# A nanobody against a Rieske 2Fe-2S domain-containing protein

The target is a Rieske 2Fe-2S domain-containing protein from Betaproteobacteria.

Target sequence: MPWKKVCSLNDLEKDQIAEFDVQGVLVAVVRGENQPVVIPPMCPHLEEPLCEGVCDGRTLTCHKHLWQWDLETGNPMGLAQKPLKRYDSKVEGDTLFALIDQEILYDYE

Starting nanobody, numbered sequentially like the target: EVQLVESGGGVVQPGGSLRLSCVASRILISRRYMAWYRQTPGNQRDWLATITRGGSTNYADSVKGRFTVSRDNAKNTVYLQMNSLRPEDTALYYCRDLLYQYWGQGTLVTVSS

Folding the sequences together gives this model.
Amino acid sequence: MPWKKVCSLNDLEKDQIAEFDVQGVLVAVVRGENQPVVIPPMCPHLEEPLCEGVCDGRTLTCHKHLWQWDLETGNPMGLAQKPLKRYDSKVEGDTLFALIDQEILYDYE
Amino acid sequence: EVQLVESGGGVVQPGGSLRLSCVASRILISRRYMAWYRQTPGNQRDWLATITRGGSTNYADSVKGRFTVSRDNAKNTVYLQMNSLRPEDTALYYCRDLLYQYWGQGTLVTVSS
Repeated sequence: MPWKKVCSLNDLEKDQIAEFDVQGVLVAVVRGENQPVVIPPMCPHLEEPLCEGVCDGRTLTCHKHLWQWDLETGNPMGLAQKPLKRYDSKVEGDTLFALIDQEILYDYE
Repeated sequence: EVQLVESGGGVVQPGGSLRLSCVASRILISRRYMAWYRQTPGNQRDWLATITRGGSTNYADSVKGRFTVSRDNAKNTVYLQMNSLRPEDTALYYCRDLLYQYWGQGTLVTVSS
């Protein structure tokens, strides 16, 4: 199974949206009110980095067109019309791992 | 439009060295995660090395200790120094902006006796 180290939990602040290179796959990590969530770094709507958005504990908001998602489910909220895709993740000790078989990409056309 | 242009490929004997360059336009590499990949015919592109926006570097096991990724932010250029080259390093080498789907056209490296 291709479980790969993403980061230490010490690298994450609550509601921070941070980017990490995982062996050539860039991911964003959001630590809301619950376990960190590992996601593709781009907004499902358009090629806008999610790291420039905001998290309020549970809801991720993209900065450009204010599409929103529930972090725990990926379900769209408000104006969003596409779900937020996520990588499976787990925490062992203070290390965050993600299951990355292939890079998750959105189709913008 | 964003362009990534690789250069520096060529033919070299085993044990030799080459330095690849990737010149970027319309993005600032200092603000990006930039990576090198290579590809042989009929295969997927293999990740080799990443330089993060903070300047930290990561390497695939197959090239660690032989290849070094670096950058010159003033020239908006990413480099791949390849030492101790082997025939299995023969491939088309690409640079990529990991955040976006920008790829160069590649530069060919041939390692042969």

All structures and outcomes here come from computational prediction, and none from measurement.

## The CDR1 and CDR3 contacts

The first candidate carries Y33P+Y100T, and the modelled interaction gets weaker than in the starting nanobody. In CDR1, Y33 hydrogen-bonds to the backbone of target E19 and rests against target E19, D21 and L26; proline keeps only L26. In CDR3, Y100 lies against target M42, whereas threonine merely grazes target M42 and E47. Either loss could be responsible, and the starting design remains the running best.

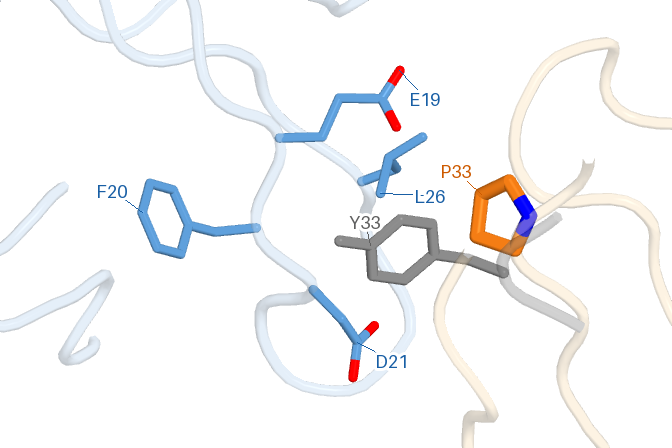
Y33P near target E19, F20, D21 and L26, with the old side chain gray, the new one orange and target residues blue. Here and below, any dashes link polar atoms that lie close in one sampled model; the text goes by what most predictions agree on, which may be fewer bonds.

R96Y weakens the modelled interaction. This CDR3 arginine forms a salt bridge with target E103, which tyrosine replaces with a hydrogen bond. A neutral donor is probably a poorer partner for the carboxylate than a positive charge, and R96 stays.

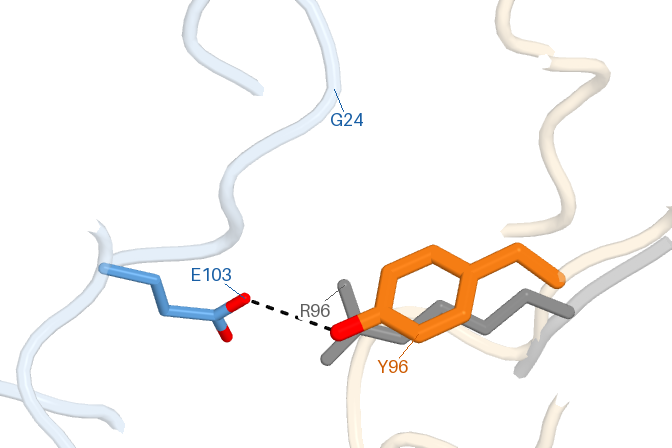
R96Y beside target G24 and E103.

With L98F, the modelled interaction gets much weaker. L98 in CDR3 sits against target G24, and with phenylalanine there the nanobody can no longer be placed reliably. Glycine lets a neighbor come right up to the backbone, so this may be a close fit that cannot accommodate a rigid ring.

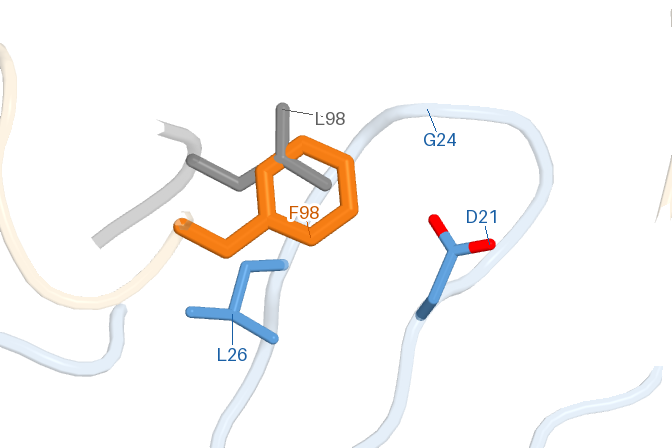
L98F with target D21, G24 and L26.

Y33K+Y102L also makes the modelled interaction much weaker. Lysine replaces the ring that spans target E19, D21 and L26, while Y102 in CDR3 has no consistent target contact to lose. The predicted binding arrangement is too uncertain to show what either new side chain does.

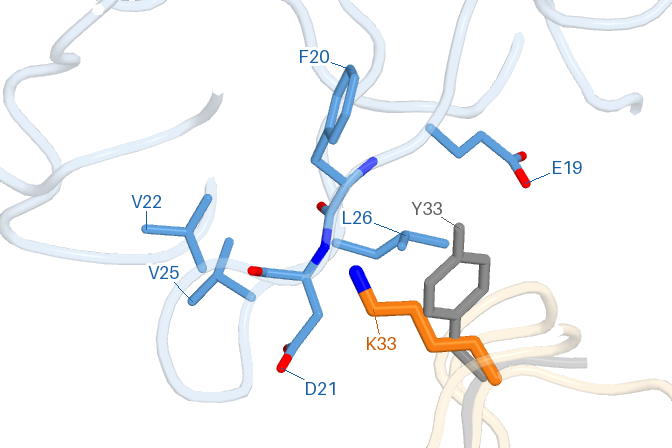
Y33K, with the variant overlaid on the earlier design's pose, near target E19, F20, D21, V22, V25 and L26.

## CDR2 and the target strand from E19 to D21

R53N+Y102N brings a large drop in the modelled interaction. R53 in CDR2 forms a salt bridge with target E19, and the shorter, neutral asparagine makes no lasting contact. Binder N58 also loses its hydrogen bond to target D21. These losses offer a plausible explanation, although position 102, away from the target before and after, could matter through the loop's shape.

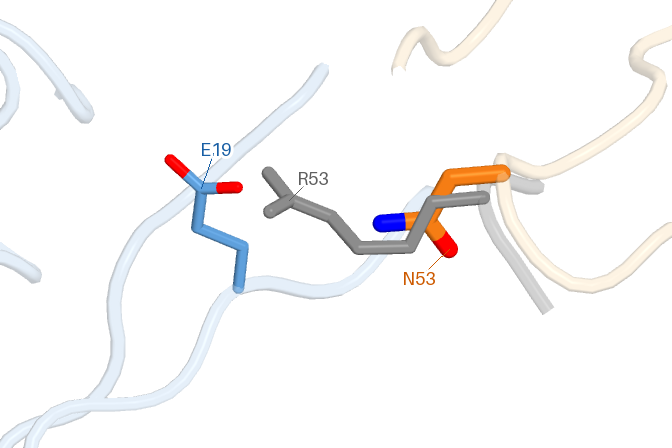
R53N and target E19.

With T52L, the modelled interaction gets stronger. Threonine at this CDR2 position has no regular contact with the target, but the longer leucine reaches target D21. Binder Y33 also trades its hydrogen bond to the backbone of target E19 for one to the side chain. The added contact surface probably helps, and T52L joins the running best.

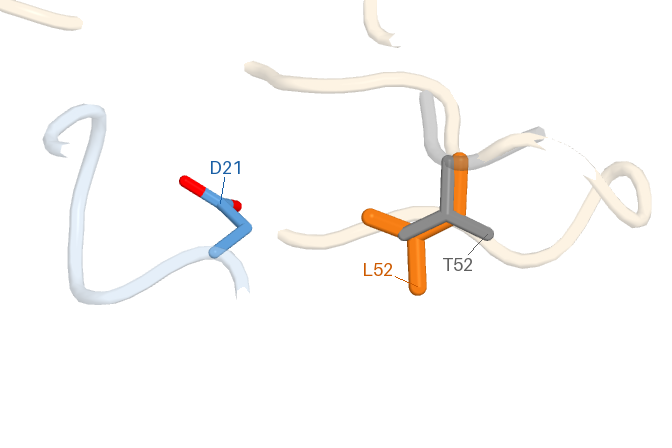
T52L next to target D21.

For R53Y+L98T, the modelled interaction is far weaker. Tyrosine removes the charge that pairs with target E19, and threonine puts a small polar group where leucine touches target G24 and L26. No dependable binding arrangement emerges, so the two effects cannot be separated.

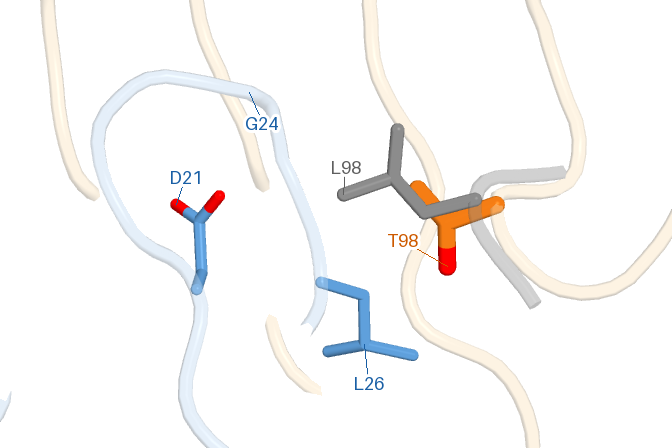
L98T, with the variant superimposed on the earlier design's pose, near target D21, G24 and L26.

## Contacts toward target E103 and L105

Y33N+R96L greatly weakens the modelled interaction. Y33 contacts target E19 and L26, while R96 bridges to target E103 and hydrogen-bonds to the backbone of target G24. Neither replacement holds on to the target. The nanobody shifts position, and binder L52 and Q101 lose their contacts with target D21 and L105, respectively.

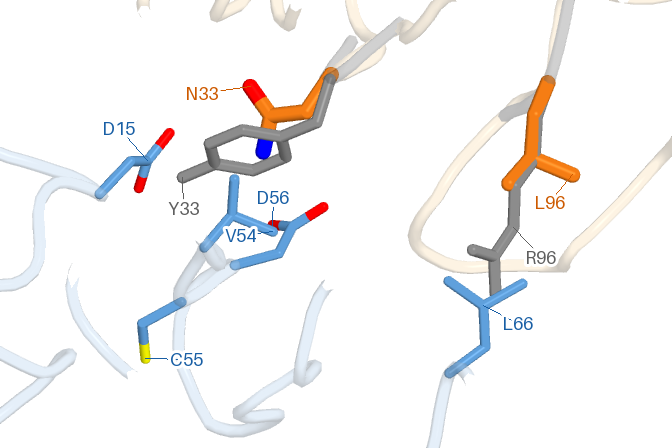
Y33N+R96L, with the old binder overlaid on the new pose, and target D15, V54, C55, D56 and L66.

Q101R gives a weaker modelled interaction. Q101 in CDR3 hydrogen-bonds to target E103 and leans on target L105. Arginine keeps the L105 contact but forms no salt bridge in this model, so a nearby opposite charge does not guarantee a pairing. Binder L52 also loses target D21, and binder R96 its bond to target G24.

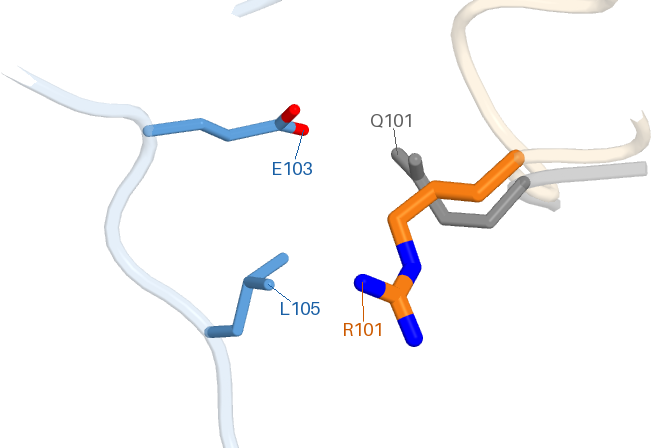
Q101R beside target E103 and L105.

## The target strand and the patch around M42

With L52F+R53N, the modelled interaction weakens sharply. Phenylalanine fails to keep leucine's contact with target D21, and asparagine again gives up the salt bridge to target E19. Binder Y33 and L98 come to touch target D21, evidently without compensating. Both candidates containing R53N fare badly, which suggests the arginine matters, though neither isolates it.

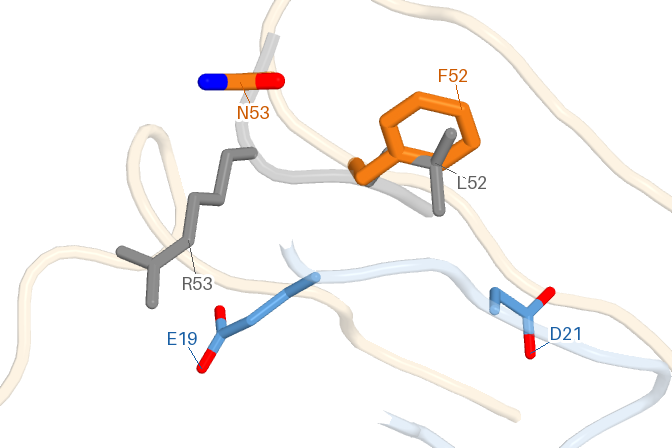
L52F+R53N with target E19 and D21.

N58A+L99S leaves the modelled interaction much weaker. Alanine at 58 in CDR2 cannot make asparagine's hydrogen bond to target D21. L99 in CDR3 fits against a nonpolar patch of target L26, P41, M42 and P49, while the small, polar serine only brushes L26 and M42. New contacts elsewhere, including binder Y100 against target E47, do not appear to offset these losses.

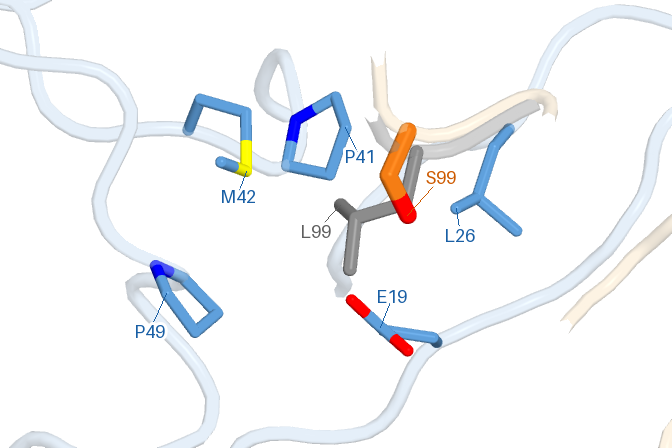
L99S among target E19, L26, P41, M42 and P49.

The modelled interaction gets much weaker with Y33K+Y100A. Lysine turns tyrosine's hydrogen bond with target E19 into a salt bridge and still touches target L26. Alanine, however, abandons Y100's contacts with target M42 and P49, and binder L99 loses P49 too. Binder L52 and R96 also lose contacts, so a new salt bridge can accompany a poorer interface overall.

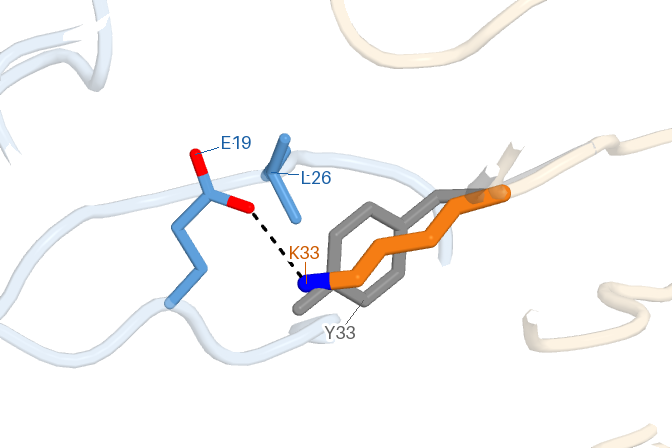
Y33K near target E19 and L26.

R53I+L98V produces a far weaker modelled interaction. Isoleucine cannot supply arginine's charge to target E19, and valine is shorter than the leucine that meets target G24 and L26. The nanobody's placement becomes uncertain, as with the other substitutions at 98. Leucine's shape may matter there, but the change at 53 could also explain this result.

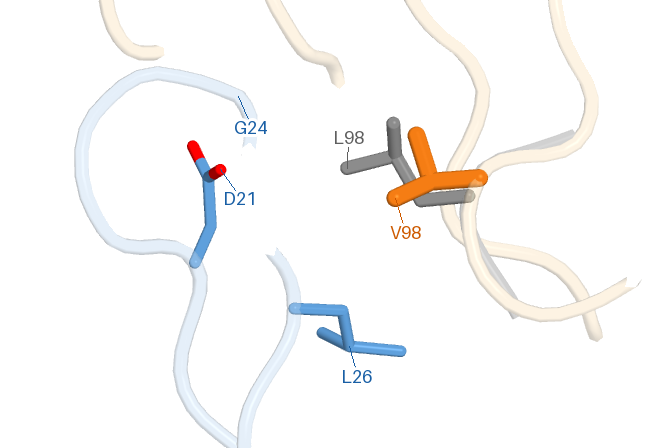
L98V, with the variant overlaid on the earlier design's pose, near target D21, G24 and L26.

## The end of CDR3 and its interplay with CDR1

Y100L+Q101V weakens the modelled interaction. Leucine gives up tyrosine's contacts with target M42 and P49 and only skims target E47. Valine retains target L105 but cannot make glutamine's hydrogen bond to target E103. Binder L52, R96 and L99 lose contacts as well, suggesting that nonpolar character alone does not make these side chains fit.

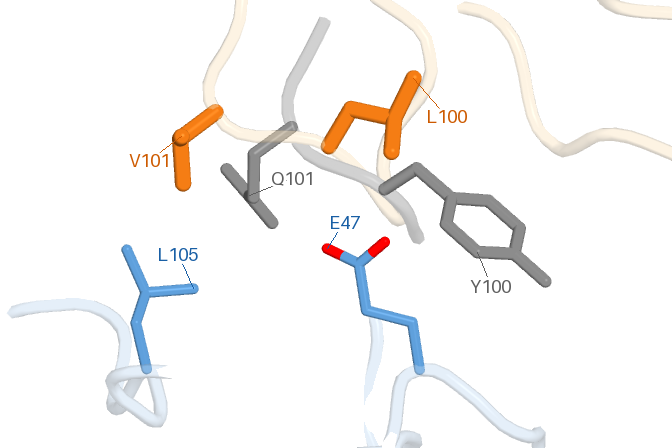
Y100L+Q101V, with the old binder superimposed on the new pose, and target E47 and L105.

With Y33A+Q101R, the modelled interaction gets stronger. Alanine drops tyrosine's contacts with target E19 but still touches target L26. Arginine keeps target L105 and now forms a salt bridge with target E103, while binder R96 loses its bonds to target E103 and G24. In CDR2, L52 gains contact with target F20 and N58 settles against target D21.

Because Q101R alone weakened the prediction for the same parent, Y33A makes the difference when R101 is present. Removing the ring may let the nanobody seat itself differently, though Y33A is never tested with Q101. Both substitutions enter the running best.

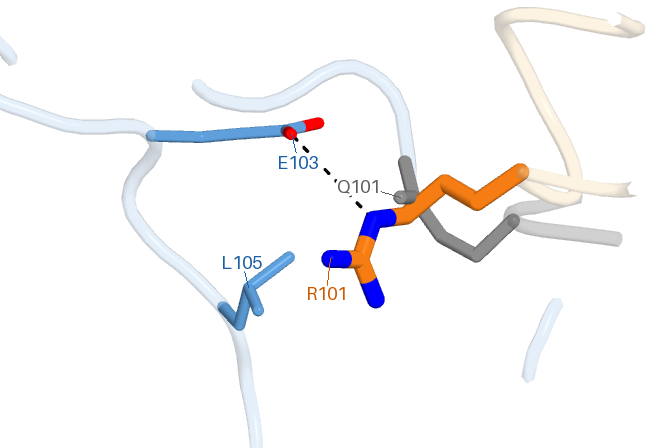
Q101R with target E103 and L105.

## CDR1, CDR2 and target E52

R32S+G54T strengthens the modelled interaction. Neither position 32 in CDR1 nor 54 in CDR2 contacts the target consistently, before or after. Binder R53, however, gains a salt bridge to target E52 alongside the one to E19. The effect is probably indirect, perhaps through loop shape, and cannot be assigned to one substitution. Both are carried forward.

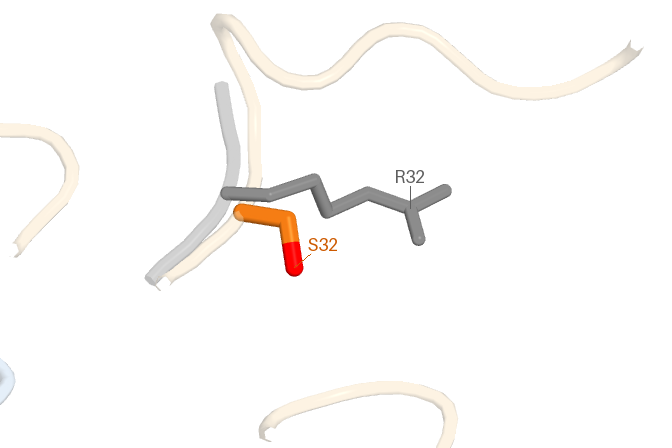
R32S, with no target residue close enough to be drawn.

For R31K+R101F, the modelled interaction gets weaker. R31 in CDR1 forms a salt bridge with target E52, which lysine fails to maintain despite having the same charge. Phenylalanine at 101 lies against target E103 and L105 but cannot form arginine's salt bridge. Either lost charge pair could contribute, as could the looser fit of binder N58 against target D21.

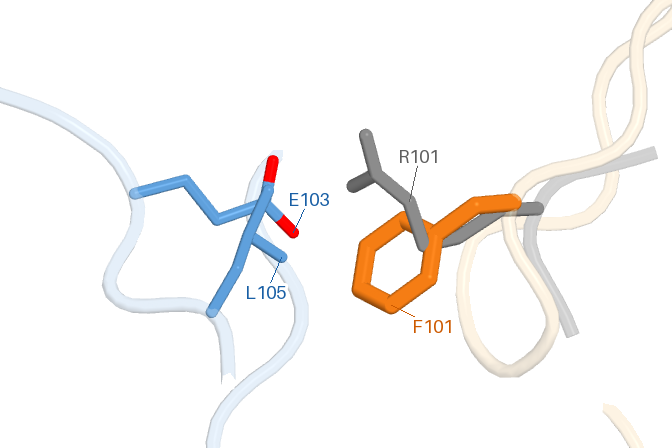
R101F against target E103 and L105.

## CDR3 positions 100 and 101

R101N makes the modelled interaction weaker. The short asparagine loses the salt bridge to target E103 and scarcely reaches target L105, and binder N58 again sits less closely against target D21. Binder R96 recovers its bonds to target E103 and G24, and Y100 meets target E47, but this is not enough. In this setting, arginine's combination of length and charge seems valuable at 101.

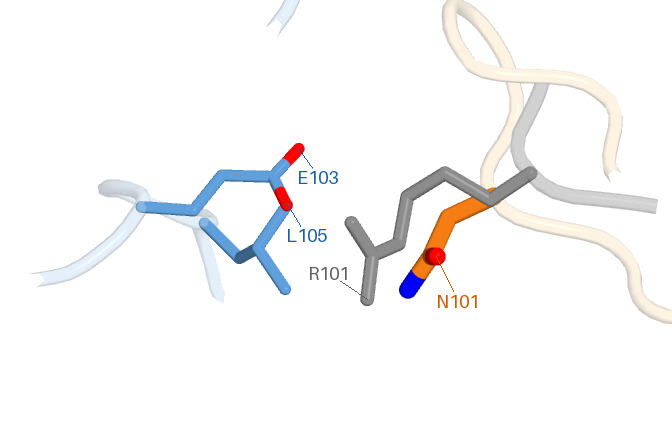
R101N near target E103 and L105.

Y100R leaves the modelled interaction essentially unchanged. Like tyrosine, arginine rests against target M42, probably using its long carbon chain, and it adds a hydrogen bond to the backbone of target E47. The extra bond brings no clear predicted gain, so the running best keeps Y100.

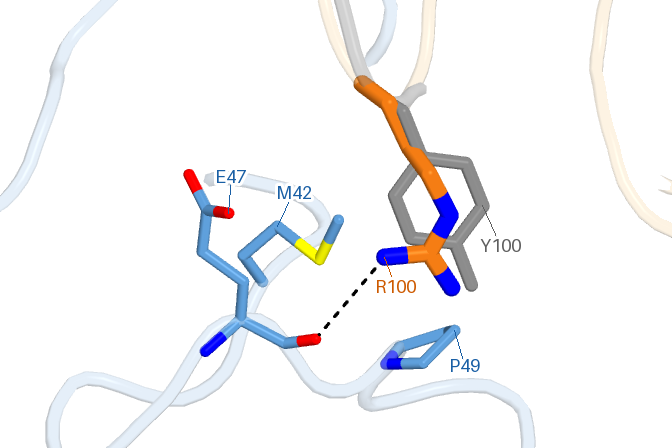
Y100R with target M42, E47 and P49.

## What the target wants from a binder

The best design overall carries R32S+Y33A+T52L+G54T+Q101R. Its modelled interaction is far stronger than that of the starting nanobody, and its interface is predicted with confidence.

Final sequence: EVQLVESGGGVVQPGGSLRLSCVASRILISRSAMAWYRQTPGNQRDWLATILRTGSTNYADSVKGRFTVSRDNAKNTVYLQMNSLRPEDTALYYCRDLLYRYWGQGTLVTVSS

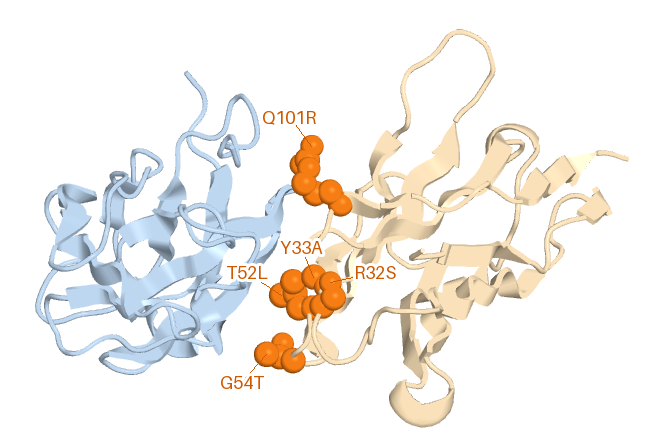
The whole final complex, with the target pale blue, the binder pale orange and side chains that differ from the start shown as orange spheres.

The predictions favor arginines that reach the target's glutamates: binder R31 to target E52, R53 to E19 and E52, and R101 to E103, with its chain against L105. R101 is favored together with a small alanine at 33, which touches target L26. While Y33 and Q101 are present, binder R96 serves target E103 and is preferred to tyrosine.

They also favor well-fitted leucines: binder L98 against target G24 and L26, L99 on target L26, P41, M42 and P49, and L52 against target F20 and D21. Position 100 appears to need a side chain that covers target M42, as tyrosine and arginine both do. Binder S32 and T54 are favored as a pair, without direct contact.

Binder T50 and N58 supply hydrogen bonds to target D21. In the framework, Y37 bonds to the backbone of target G24, and W47 lies against target Q23 and G24. Of these four positions, only 58 is ever varied, and never alone.

The clearest things to avoid, according to the predictions, are phenylalanine at 98 and a short asparagine in place of R101. Removing the charge at 53, shrinking the leucines at 98 or 99, or putting lysine or asparagine at 33 also accompanies large predicted losses, although that evidence comes only from paired substitutions.